Side-Chain Choices in a Minibinder for UPF0102 Protein R6G74_00620

A surface rich in arginine poses two chemical problems at once. Each side chain ends in a positive charge that needs water or a polar partner, while its hydrocarbon stem can be buried against nonpolar groups. The site considered here, on UPF0102 protein R6G74_00620 from Actinomycetaceae, combines an arginine-bearing loop with a helical surface where further arginines lie among alanine, cysteine, leucine and histidine.

The target sequence is: MYQCETLHASIARSELAPLPASATTRELGEWGESVAAAYVREHGYQVLAQNWRCRRGEIDLICREEPSGALVAVEVKTRRGHNTVPAPLAVSLEKYRRLRCLLAQWLHADGAHYPDLAVDIVAVTVPTSGPVTIEHLRNAS

The starting binder, 71 residues long, is: GYYTVEDIKEAFAEIFKISEYYDDENDELTIEEIVAIVVVFGFKLLYDGEVVDTKNMTFKEIEELLKKIMA

The two are predicted to dock like this:
Amino acid sequence: MYQCETLHASIARSELAPLPASATTRELGEWGESVAAAYVREHGYQVLAQNWRCRRGEIDLICREEPSGALVAVEVKTRRGHNTVPAPLAVSLEKYRRLRCLLAQWLHADGAHYPDLAVDIVAVTVPTSGPVTIEHLRNAS
Amino acid sequence: GYYTVEDIKEAFAEIFKISEYYDDENDELTIEEIVAIVVVFGFKLLYDGEVVDTKNMTFKEIEELLKKIMA
């Protein structure tokens, strides 16, 4: 029923803000969200909000995908690159529904028209050495 | 088909896993939250004996319709 389209990118560490080896989980997540925001801006997205929250939950990035004009909730996952078995990148149906409802609540306040509401995953992987890698699942559901 | 306001509240509760905590007065849906669910799922609503398709309605129009239904 749902289709995923996966895109890949690599970003040299010299192009990114430094990430200390001692970074906490929270600091890693914040850094990863910054990397994801820069990535989507370079790949046809306009970032409309970052870390948007309401009483029912939160969205990491809210974007407009160009040229389609779709409103997209982007879930950012940041991980260190010591993975031995890759887990499939997915959003559960439950999380997908939740994010779409949250996005509609943001849209209500915004007032602009968007032809579609969608959910993406951006996974940011920080390896021990070498470039930072991005896996971008468009329309993940 | 069509959906009642109560059906919409049940859908919202299932989606957000509203707590088994039974203090419902402080956990009621706002009109904005009900509108959001209508928009996301494209629910048709019953008003004054007629089924109203909400697909091409603005958020404000849906809000006004819901206020009439809930009055």

The binder meets this site with three helices and nearby loops. Each design is made from the current lead, initially the starting binder, and compared with it. All structures and outcomes are computed predictions, untested by experiment.

1. E63Y replaces a glutamate in the binder's third helix that only grazes target His108. The design enters as a predicted regression from the current lead. No reliable bound pose emerges, so contacts cannot explain why the larger, aromatic side chain fares worse. Glu63 stays.

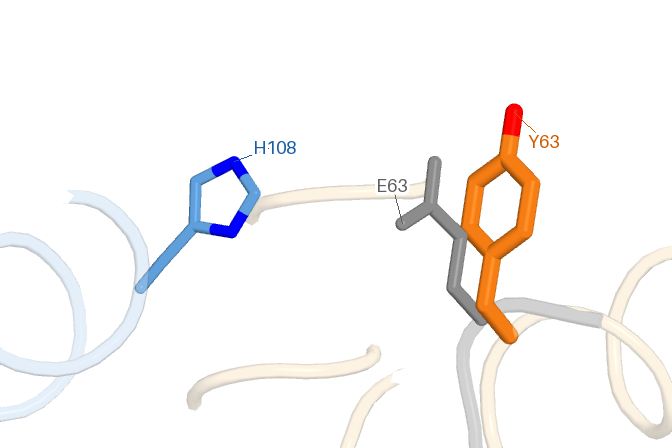
E63Y beside target His108, with the old side chain in gray, the new one in orange and the target in blue. Here and below, any dashes link polar atoms that lie close in one sampled model; some don't hold up in repeat predictions, and the text doesn't count them.

2. E33S alters a glutamate in the binder's second helix that forms salt bridges with target Arg55 and Arg56 and rests against the latter. In this model, the mutation appears to leave the binder worse at binding. Its placement on the target becomes uncertain. Serine is short and neutral, and probably cannot replace the charge pairing, so Glu33 is retained.

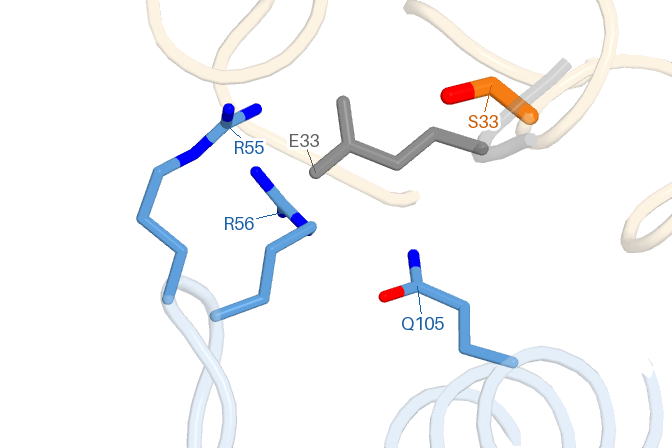
E33S with target Arg55, Arg56 and Gln105.

3. F59P exchanges a phenylalanine in the binder's third helix, lying against target Leu107 and His108, for proline. The takeaway is that predicted binding improves. Proline touches the same residues, and binder Val39 now reaches target Ala104. A compact, rigid ring may let the neighboring helix settle closer to the target. This design becomes the current lead.

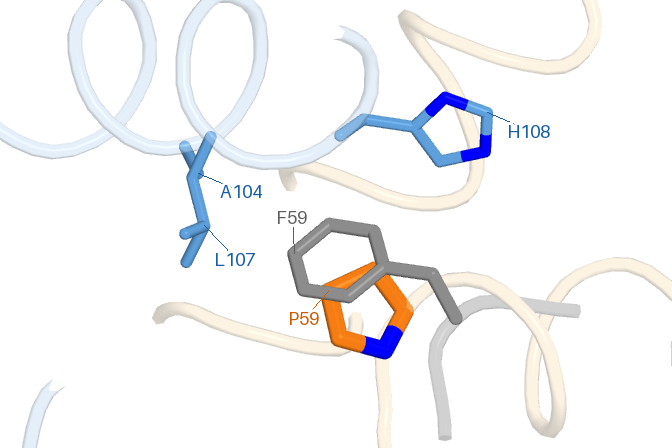
F59P with target Ala104, Leu107 and His108.

4. I15V shortens an isoleucine in the binder's first helix that contacts target Arg97, Arg98 and Cys101. Computed binding is essentially unaltered. Valine keeps Arg98 and Cys101 but gives up Arg97, suggesting that the extra carbon of isoleucine contributes little. The mutation is not adopted here.

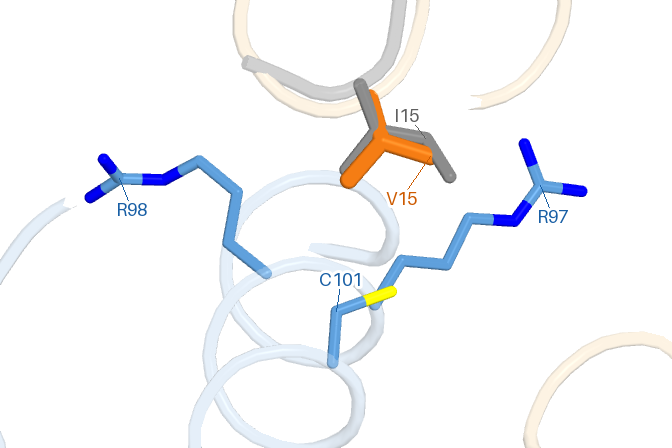
I15V with target Arg97, Arg98 and Cys101.

5. V39I enlarges a valine in the binder's second helix that sits against target Ala104. The prediction registers no appreciable change from the current lead. Isoleucine meets the same alanine and apparently finds nothing further to hold. Val39 remains.

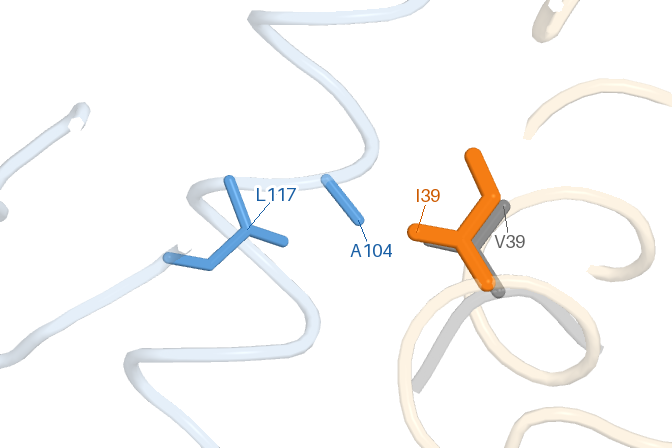
V39I with target Ala104 and Leu117.

6. I18G removes the side chain of a binder loop residue that leans on target Arg56. In this model, the binder appears far better at binding. Glycine has no lasting contact, but the binder's Ile15 and Lys17 gain backbone hydrogen bonds to target Arg98, and its Tyr21 settles against target Arg55. The salt bridge from binder Lys17 to target Glu94 is lost. Glycine permits backbone angles that isoleucine resists, which may let the loop position its other residues more favorably. This design, carrying F59P/I18G, becomes the current lead.

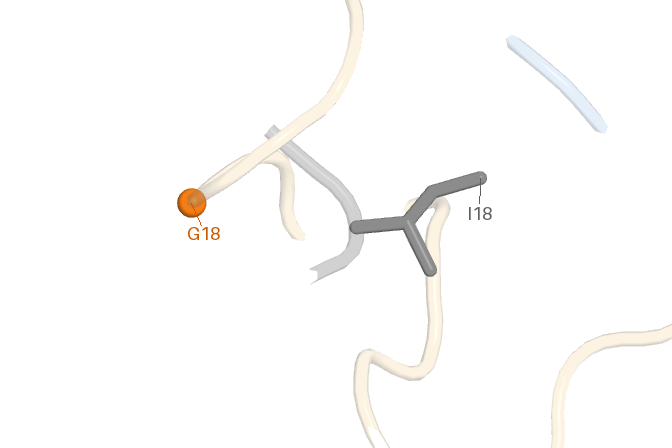
I18G, with the old binder laid onto the new pose and no target residue near enough to draw.

7. P59K puts lysine in place of the binder proline that contacts target Leu107 and His108. Predicted binding deteriorates sharply, and no dependable pose is found. Losing the rigid ring may be costly, and a positive charge facing an arginine-rich target could add to the penalty. Pro59 is kept.

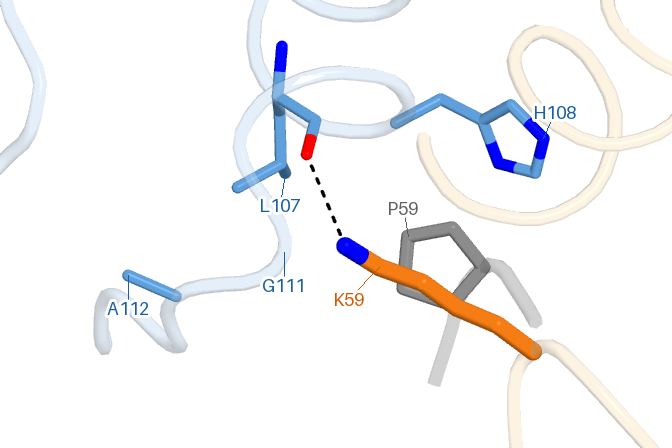
P59K with target Leu107, His108, Gly111 and Ala112.

8. E32M changes a glutamate in the binder's second helix that lies against target His108. The calculation gives much weaker binding. The binder cannot be placed with confidence, so the cause is uncertain. Methionine can also pack against a ring, which suggests that the glutamate's charge or polarity matters. Glu32 stays.

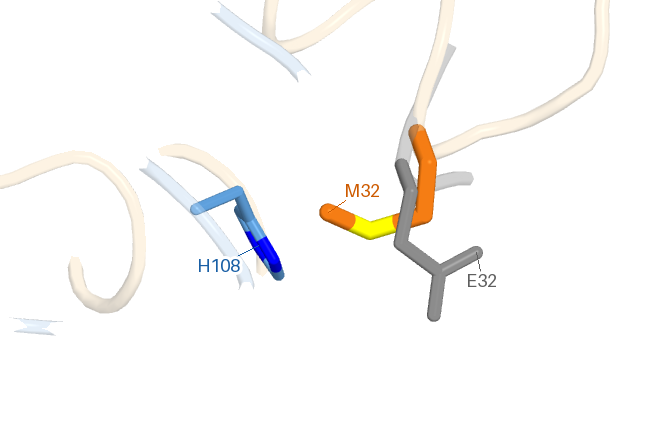
E32M near target His108, with the variant laid onto the earlier design's pose.

9. I15V/K17S/Y21D/E33D changes four binder residues. Ile15 touches target Arg97, Arg98 and Cys101, and both it and Lys17 make backbone hydrogen bonds to Arg98. Loop residue Tyr21 covers target Arg55, Arg56 and Gly57, with a backbone hydrogen bond to Arg56, while Glu33 pairs with both of those arginines. The combination enters as a predicted regression.

The bonds to Arg98 survive, but Asp21 touches only Arg56, and Asp33 loses Arg55 while gaining a hydrogen bond to target Gln105. Elsewhere in the binder, Asp27 pairs with target Arg55, Glu63 meets target His108, and Ala36 leaves target Ala104. Poorer coverage of the target loop is a plausible cause, though no single mutation can be blamed. The set is not adopted.

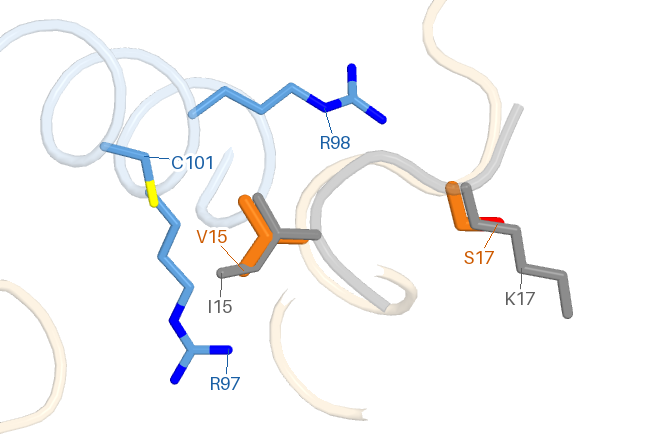
I15V and K17S with target Arg97, Arg98 and Cys101.

10. Y3H/A11V/I15V/D24P combines the shortening of binder Ile15, which contacts target Arg97, Arg98 and Cys101, with mutations at three positions lacking steady target contact: Ala11 in the first helix, and Tyr3 and Asp24 in loops. In this model, the binder appears better at binding. Val15 retains Arg97 and Arg98, including the backbone hydrogen bond, and the other three still make no steady contact. Binder Glu63 gains packing against target His108, while the binder's Val35 loses His108 and its Tyr21 loses target Arg55. These contacts do not explain the gain, although proline might stiffen its loop. All four mutations pass into the current lead.

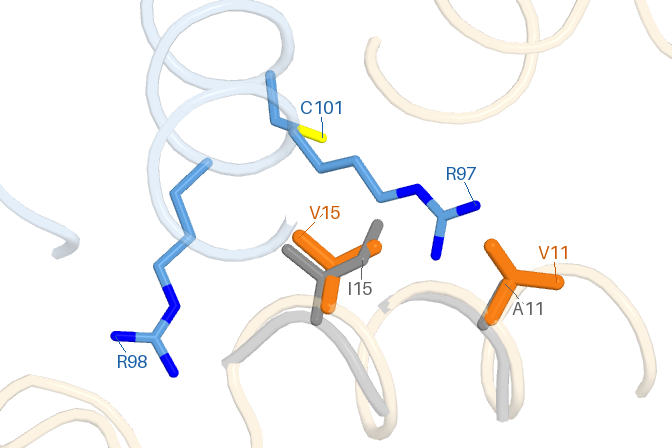
I15V and A11V with target Arg97, Arg98 and Cys101.

11. F16V replaces a phenylalanine in the binder's first helix that nestles among target Arg56, Arg98, Cys101 and Leu102. The takeaway is a steep fall in predicted binding. Valine makes no stable contact, and binder Val15 and Lys17 lose their backbone hydrogen bonds to Arg98, amid smaller packing shifts. The large ring probably bridges the target's loop and helix while holding the adjacent binder backbone in place. Phe16 is retained.

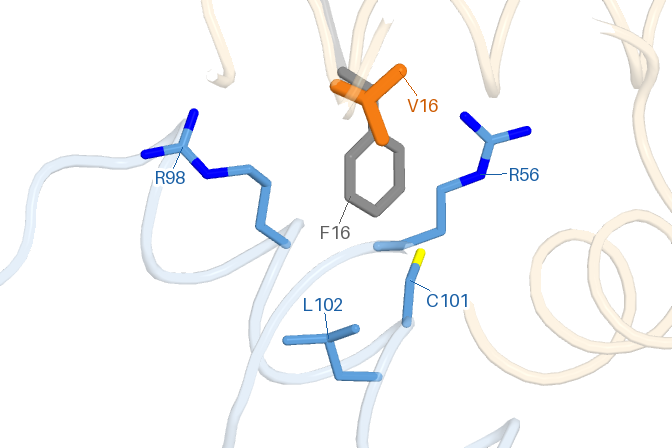
F16V with target Arg56, Arg98, Cys101 and Leu102.

12. E33Q converts the binder carboxylate that pairs with target Arg55 and Arg56 into an amide. Computed binding is much weaker, with no trustworthy pose. Glutamine preserves the length of glutamate but is neutral like serine, so the two substitutions together point to a need for negative charge. Glu33 remains.

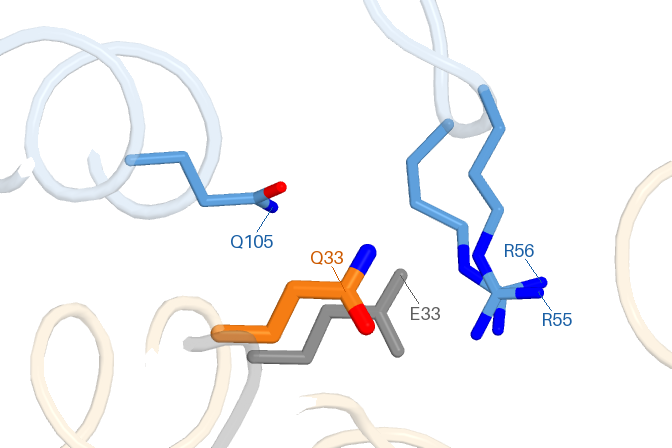
E33Q with target Arg55, Arg56 and Gln105, the variant laid onto the earlier design's pose.

13. P59Q substitutes glutamine for the binder proline resting on target Leu107 and His108. The prediction is a step back from the current lead. Glutamine keeps both contacts and adds a hydrogen bond to the backbone of target Ala104. That bond may not repay the cost of ordering and desolvating a flexible polar side chain. Pro59 stays.

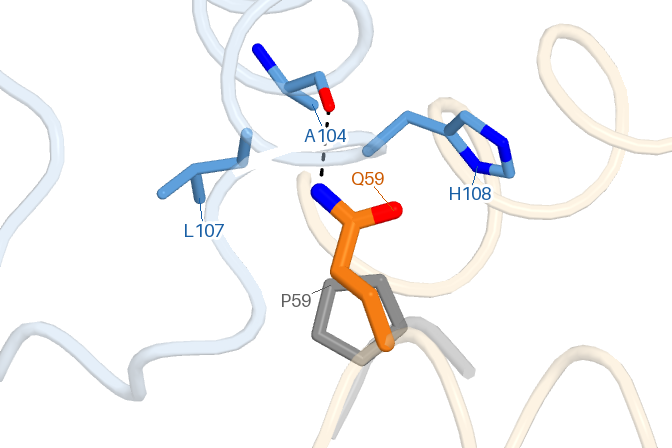
P59Q with target Ala104, Leu107 and His108.

14. F12A/L29E/F41E/P59Y alters all three binder helices and a loop. Phe12 lies against target Arg56, Leu29 brushes target Arg55 and Arg56, Phe41 grazes target Arg97, and Pro59 contacts target Leu107 and His108. In this model, the binder appears far worse at binding.

Ala12 loses contact, Glu29 remains marginal, and Tyr59 keeps only His108. Glu41 gains a salt bridge to Arg97 and binder Ile37 meets target Cys101, but binder Phe16 slips off target Arg98 and Leu102, and binder Lys17 loses its backbone hydrogen bond. Lost packing seems to outweigh the new charge pair, though the individual effects cannot be separated. The current lead is unchanged.

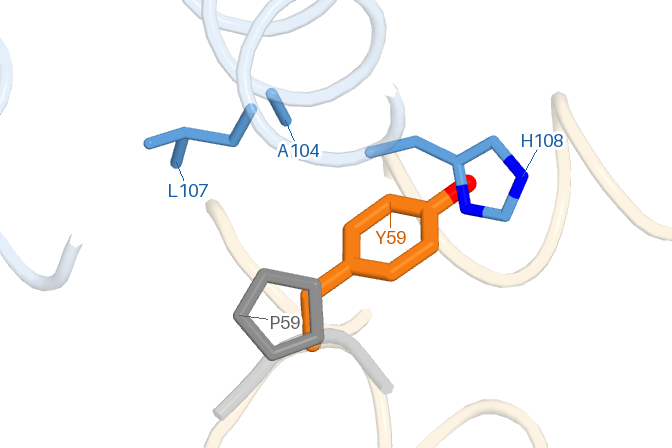
P59Y with target Ala104, Leu107 and His108.

15. P59H places an imidazole ring where the binder's proline meets target Leu107 and His108. Predicted binding deteriorates. Like glutamine, histidine keeps both contacts and hydrogen-bonds to the backbone of target Ala104, while binder Glu63 loses its packing against His108. Since phenylalanine, lysine, glutamine and histidine all trail proline, its small size or constrained backbone is the likely advantage. Pro59 is kept.

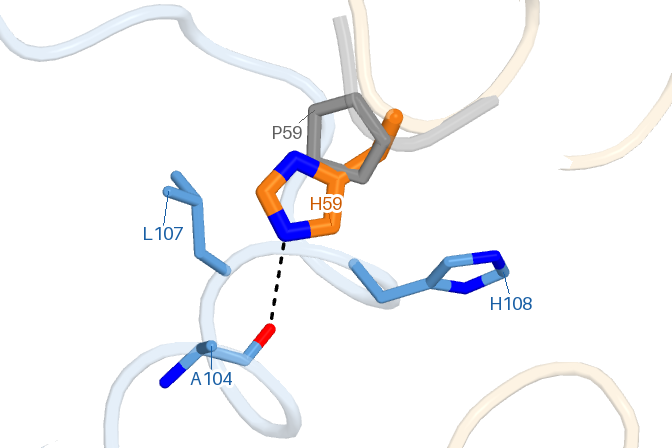
P59H with target Ala104, Leu107 and His108.

16. K17S shortens a binder loop residue linked to target Arg98 by a backbone hydrogen bond. Computed binding is about the same. Serine preserves the bond, as expected for a main-chain interaction, and binder Glu63 loses its packing against target His108 at no evident cost. The current lead keeps Lys17.

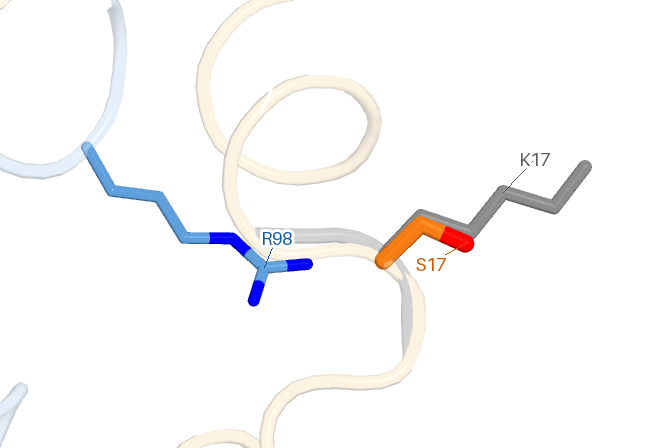
K17S with target Arg98.

17. A36L enlarges an alanine in the binder's second helix that touches target Ala104. The design enters as a large predicted regression. Leucine reaches both Ala104 and Gln105 of the target, but binder Val39 loses Ala104, and binder Pro59 loses target Leu107 and His108. The added bulk probably acts as a wedge between closely fitting helices. Ala36 stays.

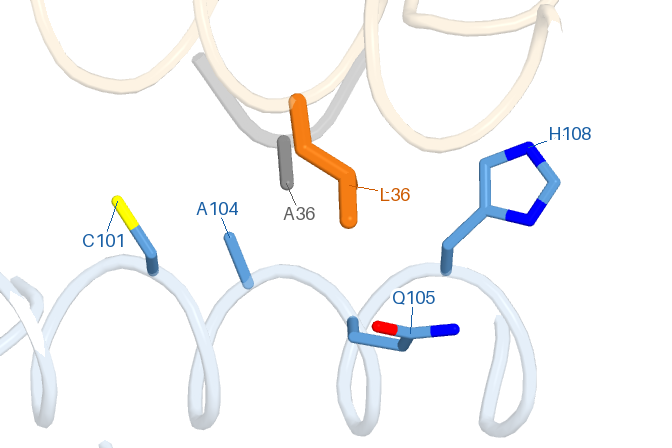
A36L with target Cys101, Ala104, Gln105 and His108.

The best design overall is design 10, which carries Y3H/A11V/I15V/I18G/D24P/F59P. It is predicted to bind far better than the starting binder, and its interface is modelled with confidence.

Its sequence is: GYHTVEDIKEVFAEVFKGSEYYDPENDELTIEEIVAIVVVFGFKLLYDGEVVDTKNMTPKEIEELLKKIMA

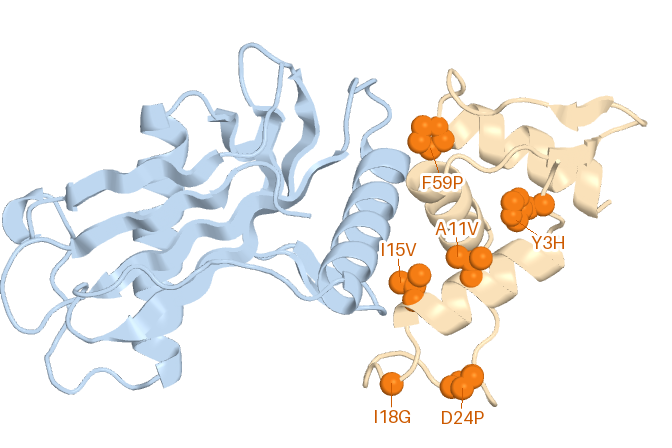
The whole final complex, with the target in pale blue, the binder in pale orange and side chains that differ from the start as orange spheres.

Against this target, the predictions favor meeting the arginine loop with both negative charge and aromatic surface. Binder Glu33 pairs with target Arg55 and Arg56, assisted by Asp27, while binder Phe12 and Tyr21 lie against Arg56. A large ring at binder position 16 joins this patch to target Arg98, Cys101 and Leu102. Nearby, glycine is preferred to isoleucine at position 18, and positions 15 and 17 bond to target Arg98 through the backbone, accepting isoleucine or valine and lysine or serine, respectively.

Along the target helix, the predictions favor a close fit: a small alanine at binder position 36 and valine or isoleucine at 39 against target Ala104, proline at 59 against target Leu107 and His108, and glutamates at 32 and 63 beside His108. The changes to avoid in the binder are neutralizing Glu33, shrinking Phe16, adding bulk at Ala36, replacing Pro59 with a larger residue, and trading Glu32 or Glu63 for a more hydrophobic one.